Editing a minibinder against an archaeal cyclophilin-like protein

The target is the cyclophilin TM1367-like domain-containing protein from a Thermoprotei archaeon.

Target sequence: MAIPRGAWVEVPIGEFEREAEAILSEAERRAGGGGLPEGVEITFRRLPPGFRLLPGWLEGALPIPSGPIYGSEAIAVVGGREVPLGELLIVGMYDGASGQGVLLRDEEIEPQVEGVRRAARALLAGALELR

Starting binder: SRREAVRELIRLAEEAIDAVDDGDDREAERVIREIRRSPLSETAEDLVIVLEGYAEAVRRGERRPAIVFFFSARLIIIRLRQQL

Folding the sequences together gives this model.
């Protein structure tokens, strides 16, 4: 899907991490909030500094390295067991050379939150079908 | 002049992003061909890589790659603006 106008903002180095953290923390709170199936909780693991979203051969060709991507991986917790959902929350990327980053606004955050919640609901439905 | 080339490349990059956002694949391809003609050849090659990547990811409905290519394109534009 395209990134619509108004769904992103340029942010200078001094503000990037704080702004990205605020956005990501709120997204995580919404994704893990109420309305999930009984016995299903969601936890998040922050993406490591070396995280690569694209294949290594393509990543090496990019003019601006894709790290650091500011985001987290969504993980379902069912009966105390962690089950990766295969979903991410991605909120921004920073470029040290320009001293600037780009952050996504709510229009691009909400679909990701809903994707995490949809995956969590599908997990329970799949377990019932396998009985 | 170099500044004029930088301004034109920024304009073209913005137009390409807009065309992709509008789903106008033919317009996106047309603008990217114009980017290739820029005298700022290294930056133009970089933009072509990320803009074609953005267009392909959007066309395929692949949100995560689209976000990465979009970020890269925006940051190249930011670097260009800093040369003005």

Nothing here was measured in a lab: every structure and every effect is a computer prediction.

What do D21H and Q82G do to the starting binder, the first reference? Predicted affinity is about the same. In helix 1, Asp21 rests against the target's Ala2, whereas His21 meets Pro4 and hydrogen-bonds to Arg5. In helix 4, Gly82 gives up a hydrogen bond to the backbone of target Ser98. Gain and loss may cancel, and neither edit is kept.

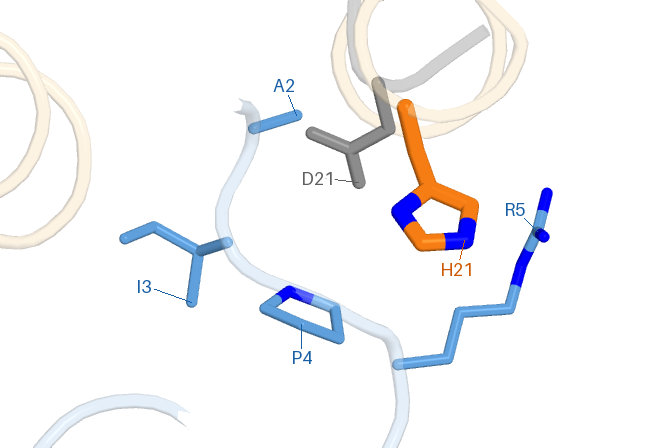
D21H near target Ala2, Pro4 and Arg5, with the old side chain gray, the new one orange and target residues blue. Only one of the repeated predictions is pictured each time, with dashes for its possible hydrogen bonds; the text counts only contacts that most of the models share.

How does the binder respond to Y54F and R79M? This mutant is expected to be a much weaker binder, with no reliable bound structure. Tyr54, in helix 3, hydrogen-bonds to the backbone of target Ile3, and Arg79, in helix 4, forms a salt bridge with target Asp95. Phenylalanine lacks the hydroxyl and methionine the charge, so either loss could be responsible.

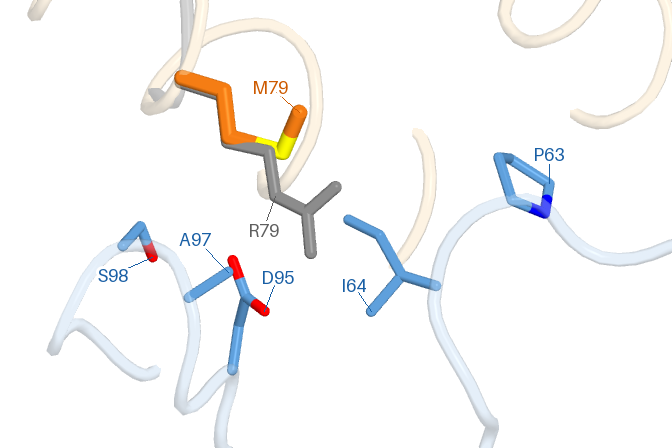
R79M overlaid on the reference pose, near target Ile64 and Asp95.

What about D46K with E62N? The pair outperforms the reference in silico by a wide margin. Asp46, in helix 3, lies against target Pro63, which Lys46 only brushes, along with Pro65. In a loop, Asn62 drops the glutamate's faint contact with target Met1. The larger gains appear elsewhere: binder Val50 shifts onto target Ile64, Phe71 reaches Ile69, and Ser72 hydrogen-bonds to the Pro65 backbone. Shedding two negative charges may also suit this acidic target. The mutant becomes the reference.

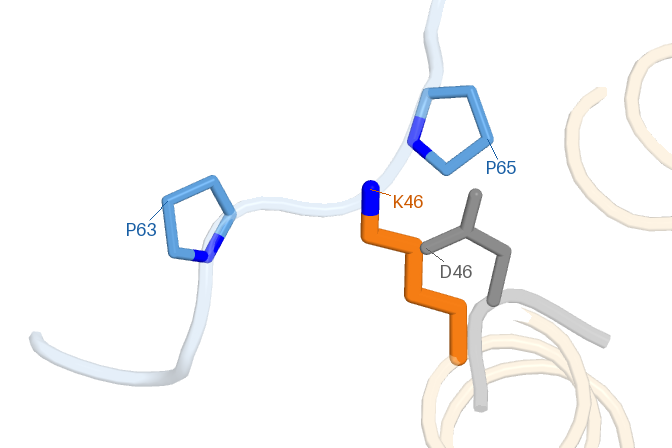
D46K beside target Pro63 and Pro65.

What happens with V68R and F71D, both in helix 4? Predicted affinity is much lower, and the binder adopts a different pose. In the reference, Val68 touches target Leu53 and Pro55, while Phe71 nestles among Ile69, Ile90, Gly92, Met93, Val102 and Leu104. That greasy pocket probably cannot accommodate a charge. Asp71 ends up by target Leu54 and Trp57, and Arg68 pairs with Glu87.

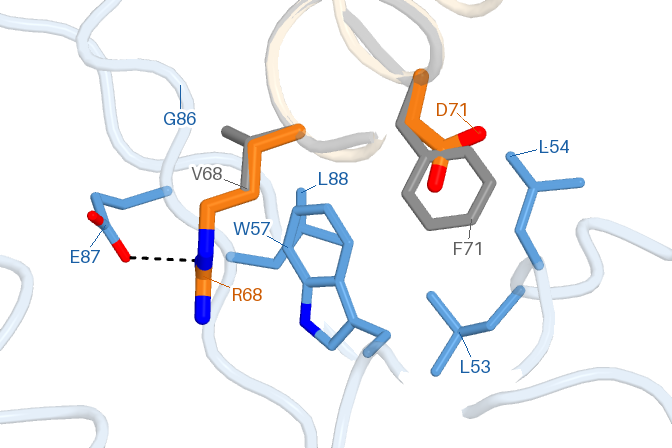
F71D and V68R with the old binder overlaid on the new pose, near target Leu54, Trp57 and Glu87.

How do D21N and R26E fare? Together they are predicted to be advantageous. Asn21 keeps the aspartate's contact with target Ala2 and adds a hydrogen bond to the Ile3 backbone, where an amide can donate as well as accept. Position 26, in helix 2, has no lasting target contact either way. The new bond is a plausible cause, though neither edit is tried alone. Both are carried into the new reference.

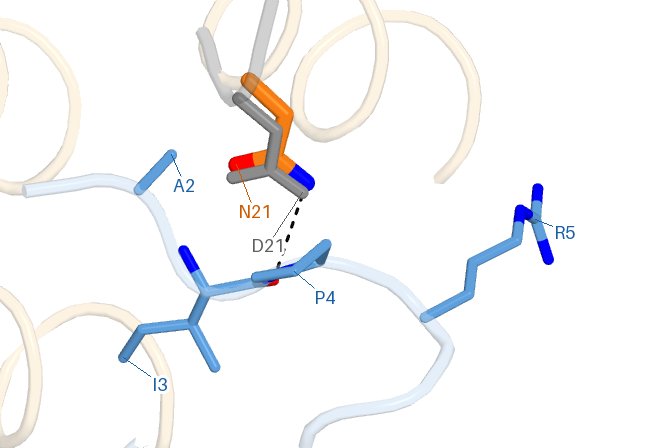
D21N beside target Ala2 and Ile3.

What follows from E56D and R79P? The mutant underperforms badly in silico. Position 56, in helix 3, stays off the target with either side chain. Pro79 only grazes target Ser98, losing the arginine's salt bridge to Asp95, as methionine also must. Proline may additionally distort helix 4.

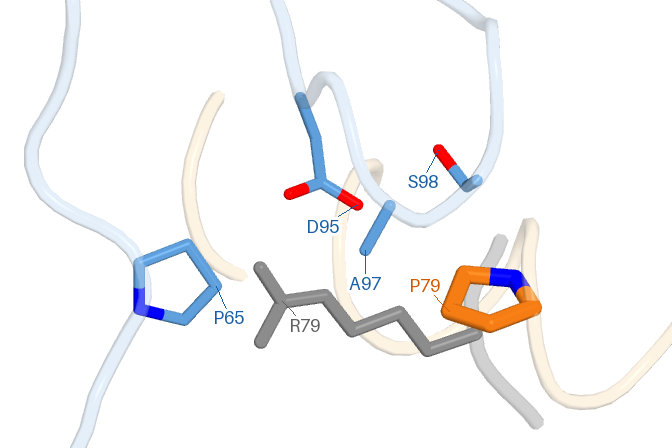
R79P near target Asp95 and Ser98.

And F70Y with R81K, both in helix 4? Predicted affinity is far lower, and no dependable pose emerges. Phe70 sits against target Ile3 and Trp8, where an added hydroxyl might be crowded or lack a partner. Arg81 forms a salt bridge with target Glu10, which the shorter lysine might struggle to reach.

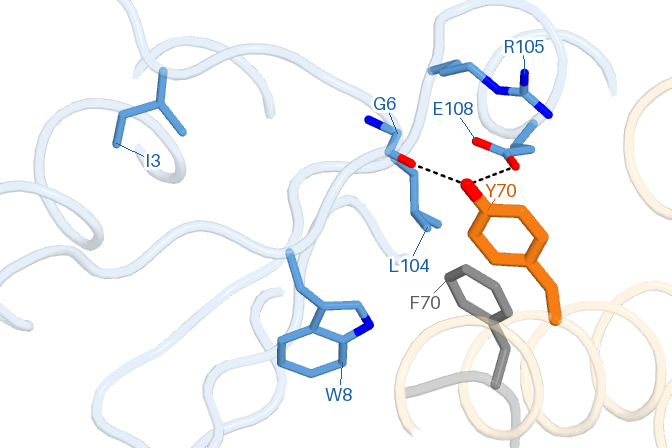
F70Y near target Ile3, Trp8 and Leu104.

What is the effect of K46V and I78H? They are predicted to be very damaging. Val46 contacts target Leu62 in place of the lysine's Pro65. In helix 4, Ile78 lies across target Glu10 and Gln100, but His78 keeps only Gln100, perhaps because a flat, polar ring fits less snugly. Binder Ile49 also leaves target Ile64. New contacts appear too, so the size of the drop is hard to explain.

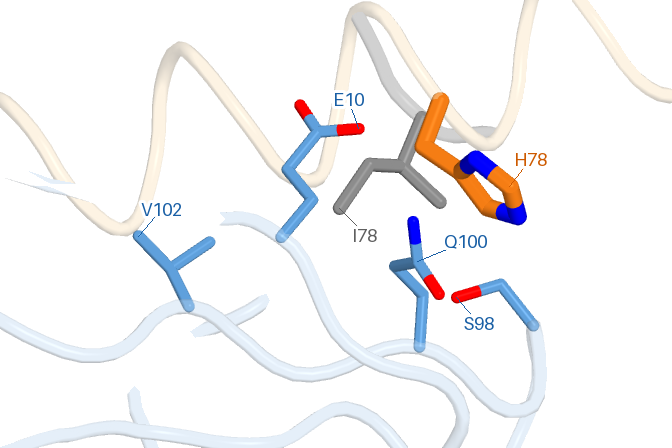
I78H near target Glu10 and Gln100.

How does the pair F70W and F71H do? A much weaker binder is expected, and its placement is uncertain. Tryptophan may be too bulky for Phe70's spot on target Ile3 and Trp8. Histidine keeps a ring at 71 but brings polar nitrogens to the nonpolar pocket around target Met93, Val102 and Leu104.

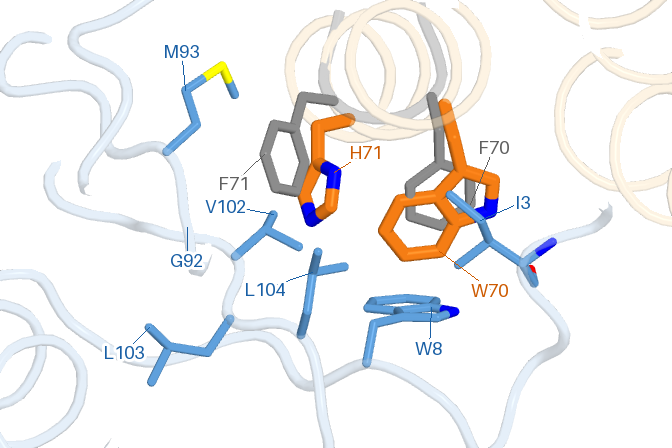
F71H and F70W overlaid on the reference pose, near target Trp8, Met93 and Leu104.

What comes of R63K and L75M in helix 4? Predicted affinity is lower. Arg63 touches target Met1 and Pro111 and forms a salt bridge with Glu108; Lys63, despite its charge, retains only Met1. Met75 keeps the leucine's contacts with target Met93 and Asp95 but trades Pro65 and Ser66 for Tyr94, Gly101 and Val102. Those extra neighbors apparently fail to offset the losses.

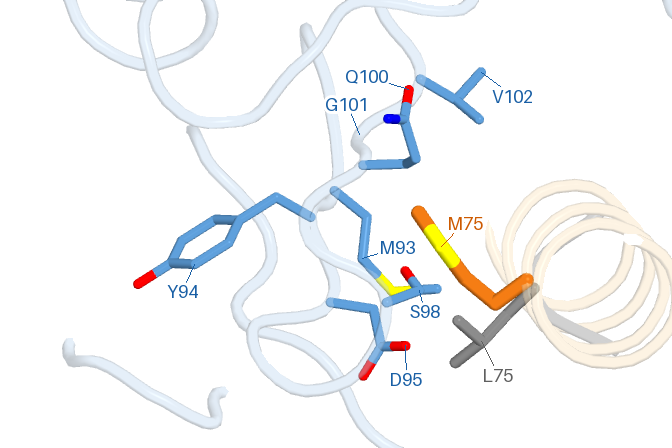
L75M near target Met93, Tyr94 and Val102.

What if the edits are F70D and I78Y? This mutant falls far short of the reference in silico, and no trustworthy complex is modelled. Aspartate replaces the ring that covers target Ile3 and Trp8 with a small charged group. Tyrosine may crowd the space that Ile78 fills beside target Glu10 and Gln100.

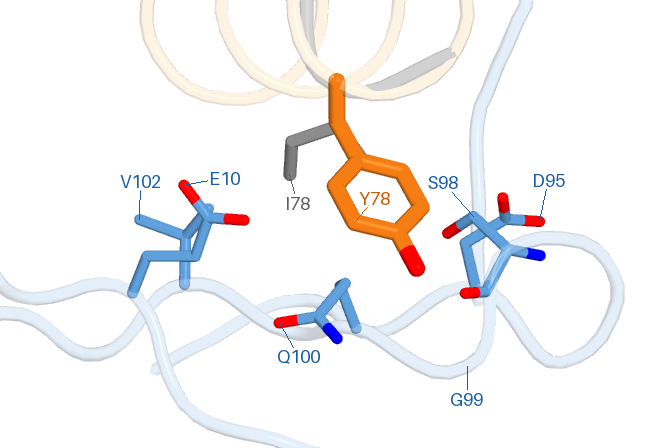
I78Y overlaid on the reference pose, near target Glu10 and Gln100.

Where do F69P and L75F lead? Predicted affinity is much lower. Phe69 spans target Leu58 and Ile64, while Pro69 touches only Leu58 and probably strains helix 4. Phe75, like methionine, extends to target Tyr94, Gly101 and Val102 and loses Ser66. Binder Ile49 and Val50 both leave target Ile64, suggesting a looser fit along that loop.

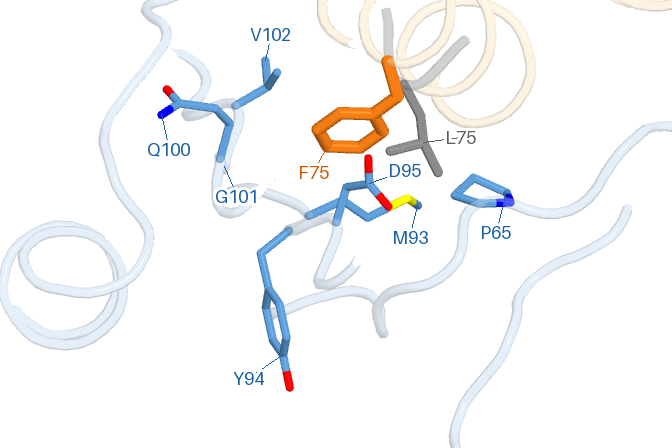
L75F near target Pro65, Met93 and Tyr94.

What do D18Y and G61N change? The mutant is expected to be a weaker binder. In helix 1, Asp18 forms a salt bridge with target Arg5. Tyr18 leans on that arginine and hydrogen-bonds to it, but without the charge pairing. Asn61 makes fuller contact with target Met1 than glycine does, though it may restrict the binder's loop.

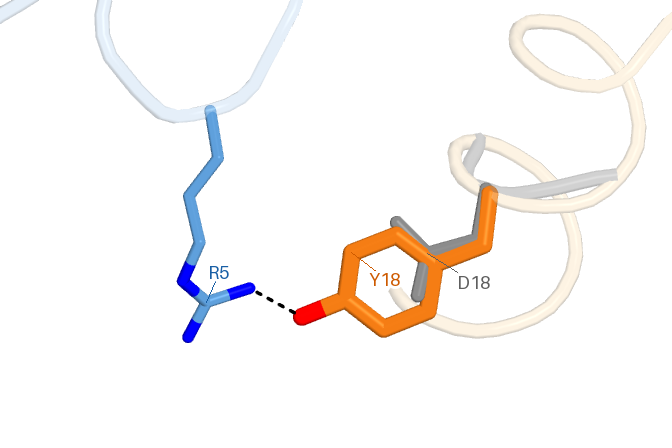
D18Y beside target Arg5.

How about A57S and F69L? The pair underperforms in silico. Ser57, in helix 3, gains only a glancing contact with target Met1. Leu69 scarcely reaches target Leu58 and loses Ile64, which suggests that the phenylalanine ring is needed to bridge the two.

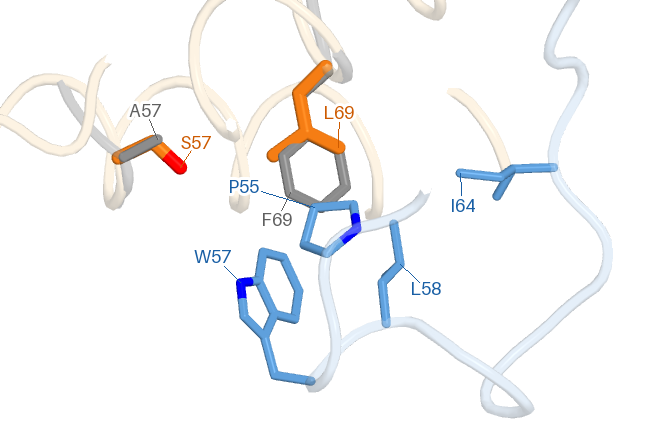
F69L and A57S, with target Trp57, Leu58 and Ile64.

What results from E56M and F71E? These edits are predicted to be severely damaging, leaving no credible pose. Glu56 has no stable target contact to lose, so suspicion falls on Glu71. Like aspartate and histidine, it offers a polar group to the hydrophobic pocket that Phe71 fills.

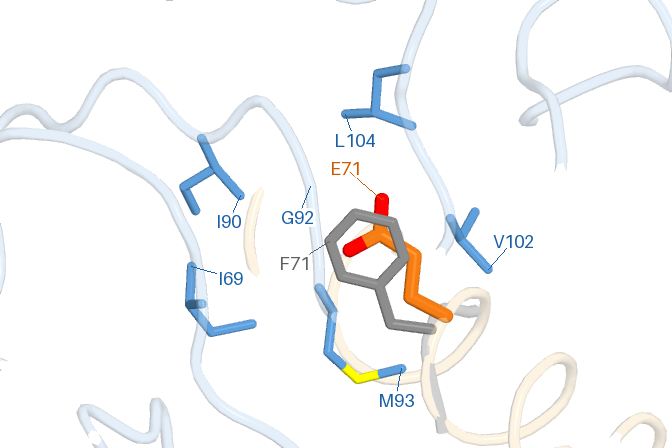
F71E overlaid on the reference pose, near target Ile90, Met93 and Leu104.

How does R63M combine with R81K? Predicted affinity is far lower. Met63 touches target Met1 and Gln112 but gives up Pro111 and the salt bridge to Glu108. Lys81 fails to hold target Glu10. Losing salt bridges at both ends of the helix's binding face may explain the drop.

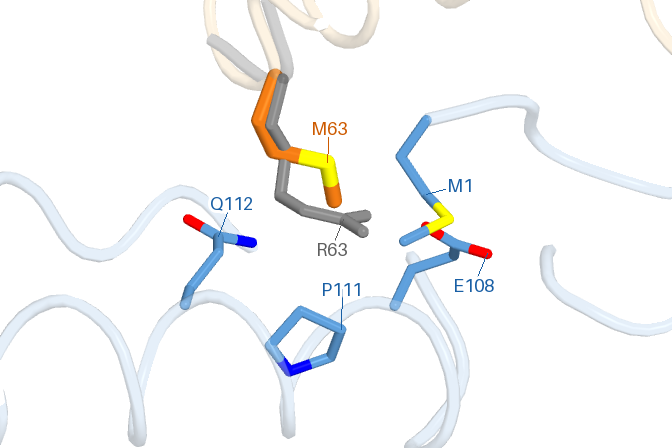
R63M near target Met1, Glu108 and Gln112.

What do R63H and R64V bring? A weaker binder is expected. His63, like lysine, keeps only target Met1. Arg64, also in helix 4, touches target Leu88 and hydrogen-bonds to the Gly86 backbone; Val64 trades both for contact with Ile90. The two lost polar links probably outweigh that nonpolar gain.

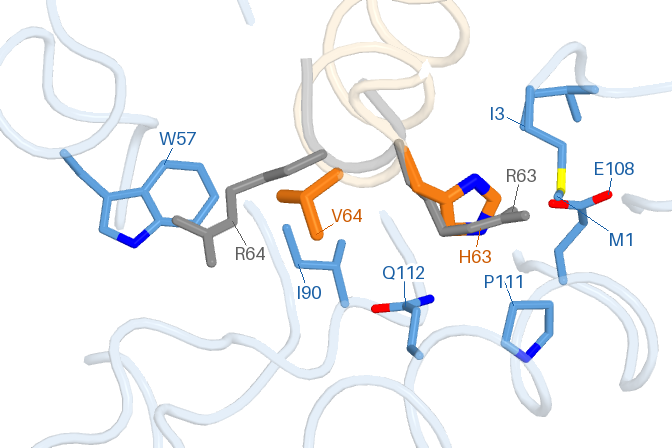
R63H and R64V near target Met1, Ile90 and Glu108.

Which design comes out best? The reference carrying D21N, R26E, D46K and E62N has a confidently modelled interface and much higher predicted affinity than the start.

Final binder: SRREAVRELIRLAEEAIDAVNDGDDEEAERVIREIRRSPLSETAEKLVIVLEGYAEAVRRGNRRPAIVFFFSARLIIIRLRQQL

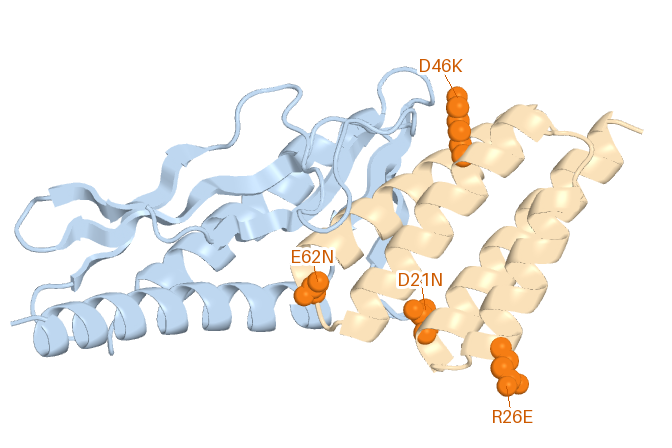
The final complex, with the target pale blue, the binder pale orange and side chains that differ from the start as orange spheres.

What does this target want from a binder? Because the edits come in pairs, individual preferences are inferences. The predictions favor a hydrophobic face on helix 4: Phe71 in the pocket around target Met93, Val102 and Leu104, Phe70 on Ile3 and Trp8, and Phe69 across Leu58 and Ile64, with branched aliphatic side chains at 68, 75 and 78.

Around that core, they favor arginines at binder positions 63, 79 and 81, facing target Glu108, Asp95 and Glu10, and Asp18 opposite Arg5. Binder Asn21, Tyr54, Arg64 and Ser72 supply hydrogen bonds to the target's backbone, while Lys46, Ile49 and Val50 line its loop from Leu62 to Pro65. The models argue against polar groups at 71, replacing Phe70 even with another aromatic, rings at 75 or 78, proline within helix 4, and lysine as a stand-in for Arg63 or Arg81.